Scientist: This site, on a cytosolic protein from Bacillaceae, puts exposed phenylalanines beside a sheet where greasy, polar and charged side chains mingle. How does a minibinder cover the hydrophobic parts while accommodating the charges?

The target is: MGIKDFFSNRSETSERHPNDALKTHYFKATKEQAFTEAKAVLQKHYQGEVVTNSPERGEFVYQVKSPKKALIVVTVVSVRAYKTAVDFSVSTETPLPVDFGYSKKIIGTVYSDIQNKLTLIGTGISEQF

The starting binder is: QSAWEKYSEQLMQIMESLDKKLPLPLSVKIFVPLARKKVAASGLSDDEKMKIFTELYAEKFARGMDKLARALQ

Predicted complex (target, then binder):
């Protein structure tokens, strides 16, 4: 896809992502638990601030200031009781046309830490229902 | 104003109109304008710019609307 080659400083999770690490992760948690944990993990790993916070919509924006500037949109959606999807859209604010995998690393780091606290139940679309 | 600028402005106006009626997901509202800026700054022809931006715009809208629809169930 030509978009992927053009936007190499951006990474986004999705249900059918060809890279398993960037598939949407589903956790055995409430929307509120997953939202709180995602925010806590970002604040732990990256100096920055929450610049938009909409817990009712399951969305927040985190602006990373260090080690490298980035905008992160986090989306949390409860699919059913204790089945909650967490998605990320990350764009690196860099003068360079590439980010050397930084946006992907952010997503991997945050998902890995969330898994330390919340049970991962699957990635990508489940065909159960 | 170039063909690219006119076209991308029309898509932005459509997005803004929809946001007034139905609040769009933050991923759409934040990353579509950033994509426009990056495409505008490229050395690509107007036709290439319009093609790339159209593909991104359509993809972000489809994914954003799907996420919104799931949240409203």
């Amino acid at each position: 896809m030509g978009i992927k080659d053009f936007f190499s400083n951006r990474s986004e999770t999705s249900e059918r992502h060809p890279n398993d690490a960037l598939k949407t992760h589903y956790f055995k948690a409430t929307k509120e638990q997953a939202f709180t944990e995602a925010k806590a993990v970002l604040q732990k790993h990256y100096q920055g601030e929450v610049v938009t916070n909409s817990p009712e919509r399951g969305e927040f924006v985190y602006q990373v200031k260090s080690p490298k500037k980035a905008l992160i949109v986090v989306t949390v959606v409860s699919v059913r009781a204790y089945k909650t999807a967490v998605d990320f859209s990350v764009s690196t604010e860099t003068p360079l046309p590439v980010d050397f995998g930084y946006s992907k690393k952010i997503i991997g780091t945050v998902y890995s830490d969330i898994q330390n606290k919340l049970t991962l139940i699957g990635t990508g679309i489940s065909e159960q229902f | 104003q170039s063909a690219w600028e006119k076209y991308s402005e029309q898509l932005m106006q459509i997005m803004e109109s929809l946001d007034k009626k139905l609040p769009l997901p933050l991923s759409v509202k934040i990353f579509v304008p950033l994509a426009r800026k990056k495409v505008a700054a490229s050395g690509l022809s107007d036709d290439e710019k319009m093609k790339i931006f159209t593909e991104l715009y359509a993809e972000k809208f489809a994914r954003g609307m799907d996420k919104l629809a799931r949240a409203l169930q």

Colleague: Its second and third helices lie across the site, with a loop against the target's Arg57. All structures and outcomes here are computed, not measured in an assay.

Scientist: The first trial mutates the binder's Leu34 to Tyr and Val39 to Leu. Is that predicted to compromise binding?

Colleague: Yes, it compromises it. Leu34 originally grazes the target's Leu71, and Val39 rests on its Phe6. The variant has no reliable pose, so crowding by either larger side chain is only a guess.

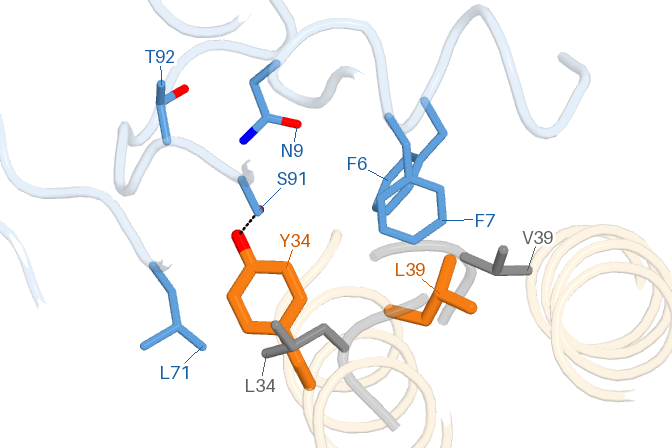
Leu34 to Tyr and Val39 to Leu near target Leu71 and Phe6, with old side chains gray, new ones orange and target residues blue. Only one of the repeated predictions is pictured each time, with dashes for its possible hydrogen bonds; the text goes by what most predictions agree on, which may be fewer bonds.

Scientist: Predict the effect of Leu26 to Arg on complex formation.

Colleague: It is predicted to be strongly disfavoured. Leu26 lies against the target's Thr52 and Glu59, and its backbone hydrogen-bonds to Glu59. Arginine might seem a match for that glutamate, but no dependable pose emerges, suggesting the spot needs nonpolar packing.

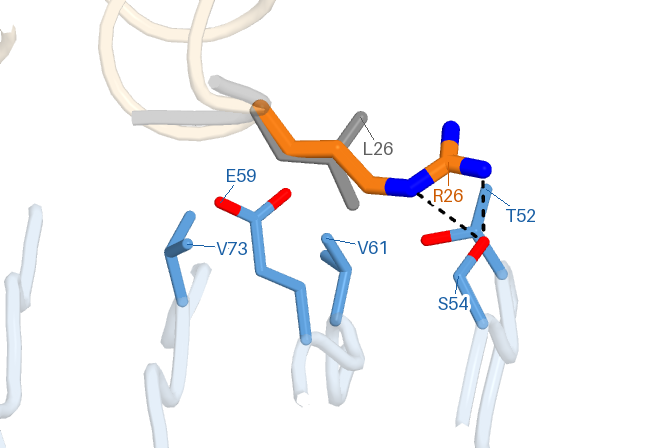
Leu26 to Arg near target Thr52, Glu59 and Val61.

Scientist: Would Glu55 to Gln with Arg70 to Ser count as affinity-maturing?

Colleague: No, predicted affinity erodes. Glu55 only brushes the target's Ile3, whereas Arg70 forms a salt bridge with its Glu15, which serine cannot replace. That is a plausible cost, but the pose is uncertain and neither mutation is isolated.

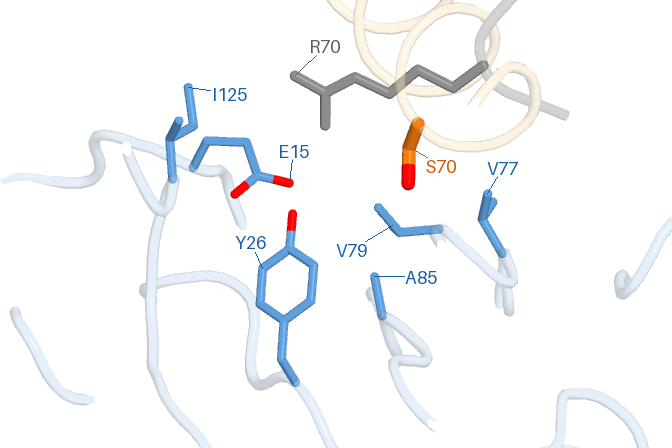
Arg70 to Ser, laid onto the earlier design's pose, near target Glu15, Tyr26 and Val77.

Scientist: How does Lys60 to Gln fare against the running best?

Colleague: It is predicted to fare better, and becomes the running best. Lys60 pairs with the target's Glu12 but sits close to its positive Arg10. Neutral glutamine gives up the salt bridge and hydrogen-bonds to Arg10, so relief from repulsion probably outweighs the loss.

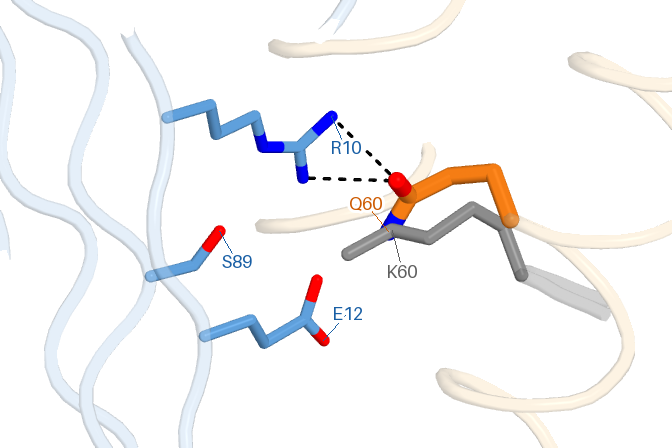
Lys60 to Gln beside target Arg10 and Glu12.

Scientist: Does Leu56 to Ala with Lys67 to His compromise binding?

Colleague: No, it's a large predicted improvement, and both carry forward. Leu56 touches the target's Ile3 and Phe7; alanine keeps only Phe7, which the binder's Lys38 and Ile52 now also reach. Lys67 bridges to the target's Glu12 and lies against its Asp87; histidine loses the bridge but hydrogen-bonds to Asp87 and also meets Thr75. Shorter side chains may seat the helix better, though I can't divide the credit.

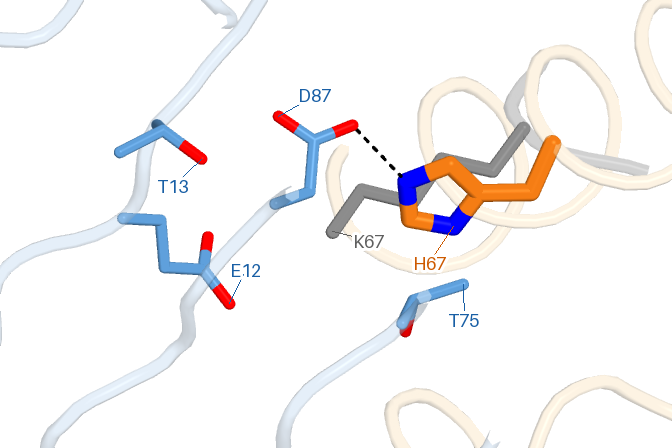
Lys67 to His among target Glu12, Thr75 and Asp87.

Scientist: What would Gln13 to Glu with Ile52 to Phe do to complex formation?

Colleague: They are predicted to leave it about unaffected, so neither is kept. The binder's position 13 makes no lasting target contact either way. At 52, isoleucine meets the target's Phe6 and Phe7, while phenylalanine meets Gly2, Ile3 and Phe6, seemingly an even trade.

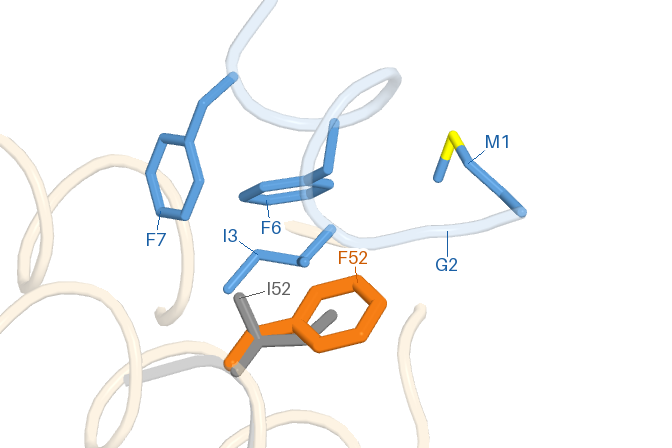
Ile52 to Phe near target Gly2, Ile3, Phe6 and Phe7.

Scientist: Would Glu55 to Asp with Arg63 to His mature affinity?

Colleague: No, modelled affinity falls. Either acid at 55 just skims the target's Ile3. Arg63 forms a salt bridge with the target's Glu12 and hydrogen-bonds to Ser89 and the backbones of Thr13 and Phe88. Histidine retains only contact with Glu12 and the Thr13 bond, so the thinner network may be responsible.

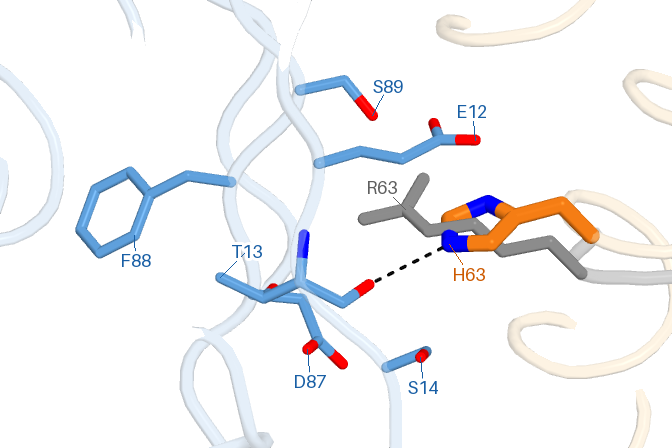
Arg63 to His near target Glu12, Thr13, Phe88 and Ser89.

Scientist: How does Leu26 to Ser compare with the running best?

Colleague: It is expected to fare far worse. Serine keeps the backbone bond to the target's Glu59 and adds another hydrogen bond, but gives up leucine's packing against Thr52, Glu59 and Val61. As with arginine, polarity seems a poor substitute for hydrophobic fit.

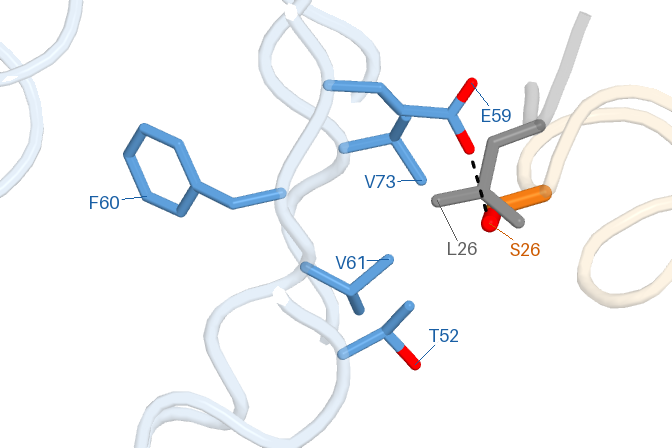
Leu26 to Ser near target Thr52, Glu59 and Val61.

Scientist: Does Arg63 to Ser compromise binding?

Colleague: Yes, the prediction is weaker binding. Arginine's network shrinks to a hydrogen bond with the target's Glu12. The binder's Gln60 regains a bond to the target's Arg10, lost when positions 56 and 67 changed, but that apparently cannot compensate in this design.

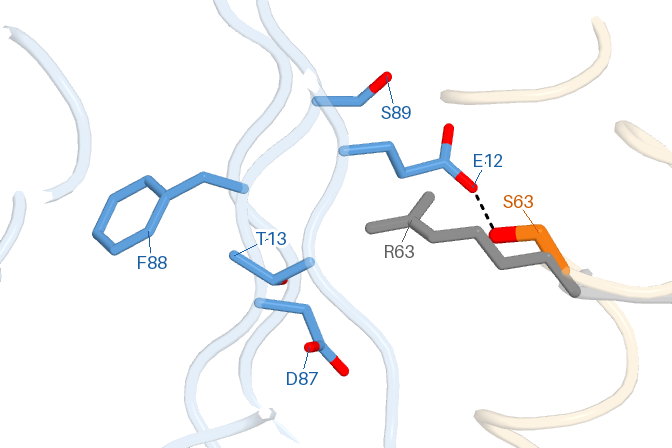
Arg63 to Ser near target Glu12, Thr13 and Ser89.

Scientist: Predict the outcome of Ile52 to Phe together with Arg63 to Ser.

Colleague: Complex formation is predicted to be favoured, making this the running best. Phe52 again trades the target's Phe7 for Gly2 and Ile3, and Ser63 again bonds only to Glu12. Elsewhere, the binder's Phe31 gains the target's Leu71 and Val90. Neither mutation brought a gain in its earlier trial, so perhaps together they let the binder settle differently; their own contacts don't explain it.

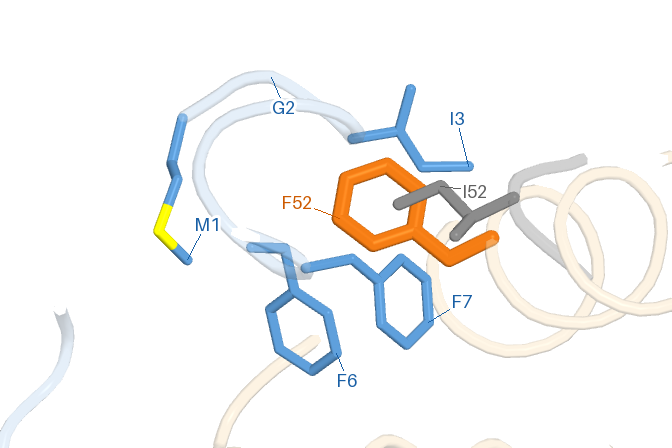
Ile52 to Phe beside target Gly2, Ile3 and Phe6.

Scientist: Is Leu34 to Arg an affinity-maturing mutation?

Colleague: No, predicted affinity erodes sharply. Leucine lightly touches the target's Leu71 and Ser91. Arginine leans on Leu71, while the binder's Phe31 loses Leu71 and Val90. The long, charged side chain may displace a more useful neighbour.

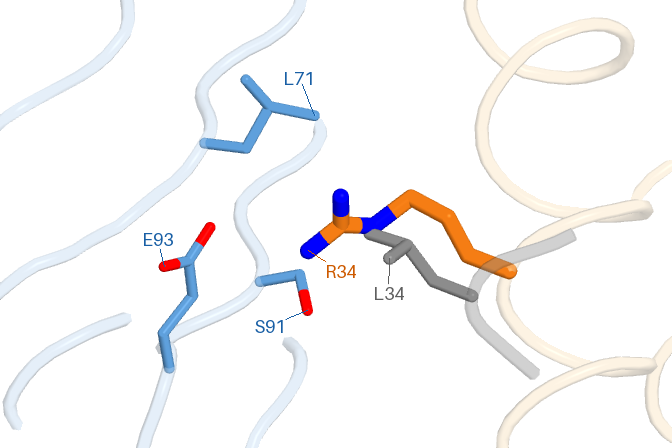
Leu34 to Arg near target Leu71, Ser91 and Glu93.

Scientist: How does Leu24 to Tyr with Phe31 to Gln fare?

Colleague: Far worse, by prediction. Tyr24 preserves the backbone bond to the target's Arg57. Phe31 spreads over the target's Arg10, Leu71, Val73, Ser89, Val90 and Ser91; glutamine stays against Arg10 and hydrogen-bonds to the serines, but leaves the hydrophobic residues. This trial alone cannot apportion the loss.

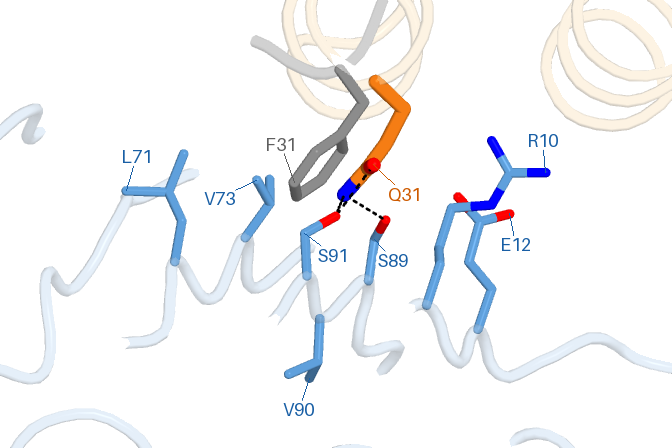
Phe31 to Gln among target Arg10, Val73, Ser89 and Ser91.

Scientist: Does Phe31 to Gln on its own compromise binding?

Colleague: Yes, it is predicted to, though less severely. Glutamine again bonds to the target's Ser89 and Ser91, which apparently cannot repay the ring's lost packing. The milder drop suggests that Tyr24 adds a cost of its own in the pair.

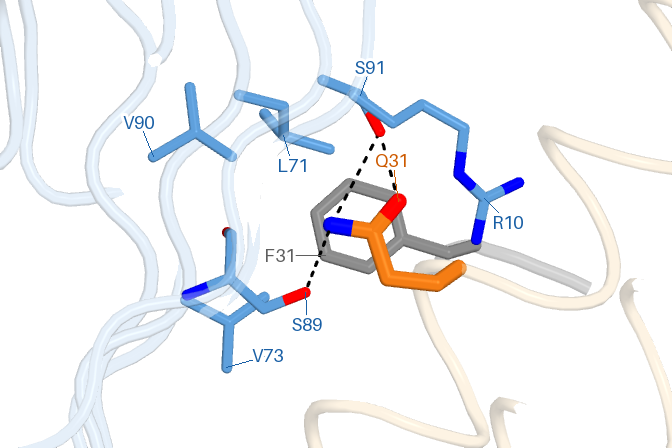
Phe31 to Gln near target Leu71, Val73, Ser89 and Ser91.

Scientist: What do you expect for complex formation with Phe31 to Thr and Ala35 to Lys?

Colleague: It is predicted to be heavily disfavoured. Threonine replaces the ring's broad coverage with hydrogen bonds to the target's Arg10 and Ser89. Lys35 keeps alanine's contact with the target's Phe7 but brings positive charge up to Arg10. Either could hurt.

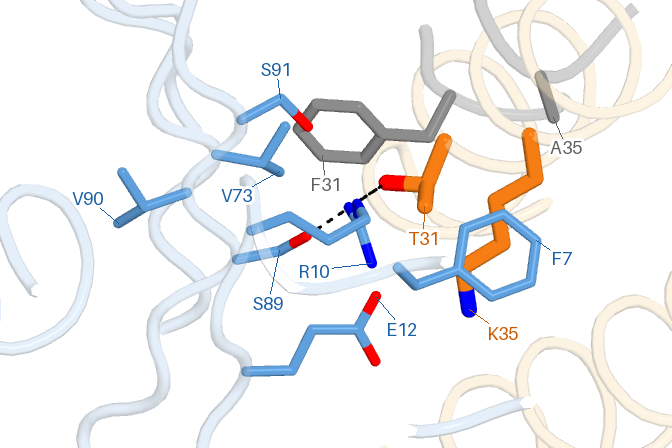
Phe31 to Thr and Ala35 to Lys near target Phe7, Arg10 and Ser89.

Scientist: Would Phe31 to Ile mature affinity?

Colleague: No, computed affinity drops steeply. Of the ring's target partners, isoleucine reaches only Arg10 and Ser89. Hydrophobicity alone seems insufficient, as a branched side chain cannot span the sheet like a flat ring.

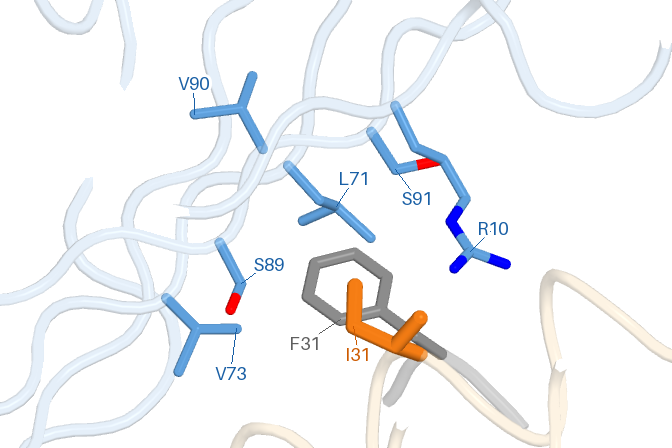
Phe31 to Ile near target Arg10, Val73 and Ser89.

Scientist: How does Leu24 to Gly do against the running best?

Colleague: It is predicted to do far worse. The backbone bond to the target's Arg57 survives, yet the binder's Leu26, Ile30 and Phe31 each lose some target contact. Glycine may loosen the loop that positions the second helix.

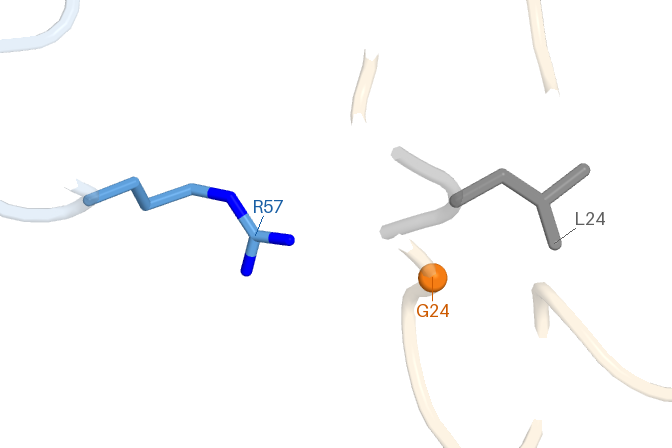
Leu24 to Gly beside target Arg57.

Scientist: Does Phe31 to Trp with Leu44 to Ile compromise binding?

Colleague: Yes, severely, in the prediction. Tryptophan keeps the ring's target partners except Val90 and hydrogen-bonds to Ser89. Leu44 rests on the target's Phe6, whereas isoleucine only grazes Phe6 and Met1. These modest changes don't account for so large a drop, and neither mutation can be singled out.

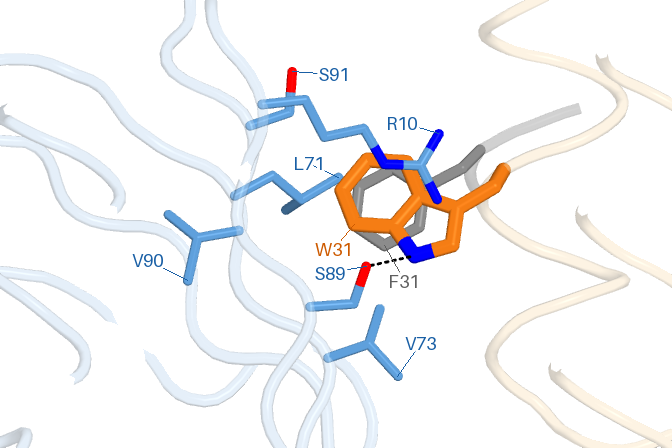
Phe31 to Trp over target Arg10, Leu71, Val73 and Ser89.

Scientist: Predict how Leu24 to Val affects complex formation.

Colleague: It is predicted to leave it essentially unchanged, and the running best stays. Valine maintains the backbone bond to the target's Arg57, although the binder's Pro23 loses its own. Considering glycine and tyrosine too, a medium aliphatic side chain may be what holds this loop in shape.

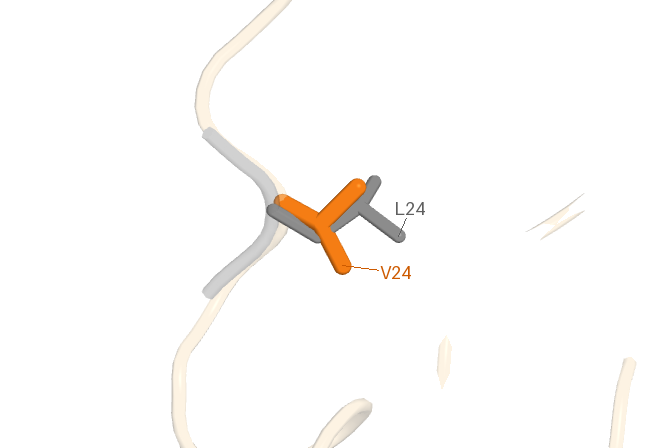
Leu24 to Val, with no target residue close enough to be drawn.

Scientist: Which design is best overall?

Colleague: The one combining Ile52 to Phe, Leu56 to Ala, Lys60 to Gln, Arg63 to Ser and Lys67 to His. It has a confidently modelled interface and is predicted to bind far better than the start.

Its sequence is: QSAWEKYSEQLMQIMESLDKKLPLPLSVKIFVPLARKKVAASGLSDDEKMKFFTEAYAEQFASGMDHLARALQ

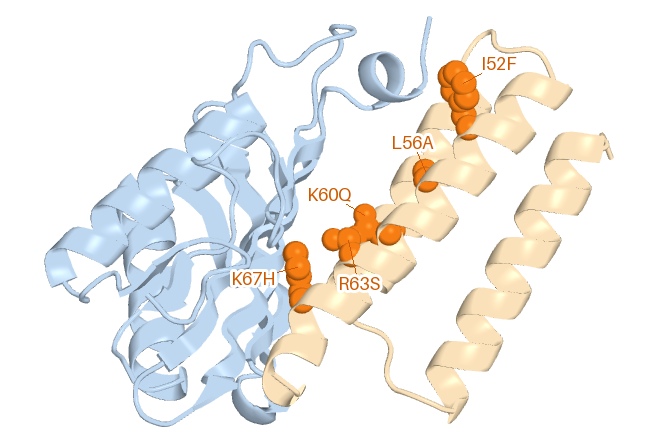
The final complex, with the target pale blue, the binder pale orange and side chains that differ from the start as orange spheres.

Scientist: So what does this target want from a binder?

Colleague: The predictions favour hydrophobic anchors on the sheet: leucine at binder position 26, against the target's Thr52, Glu59, Phe60 and Val61, and phenylalanine at 31, spanning from Arg10 to Leu71 and Val73. The target's Phe6 and Phe7 are covered by the binder's Ala35, Lys38, Val39, Leu44, Phe52 and Ala56. The loop binds the target's Arg57 through its backbone and does best with leucine or valine at 24.

Along the third helix, they favour neutral glutamine at 60 beside the target's Arg10, and histidine at 67 by its Asp87, tested only alongside Ala56. Arg70 stays paired with the target's Glu15 and Asp87, and serine at 63 helps only in company with Phe52.

They argue against polar replacements for either anchor, isoleucine at 31, glycine at 24, arginine at 34, and probably lysine near the target's Arg10. Here, extra hydrogen bonds do not appear to repay lost hydrophobic coverage.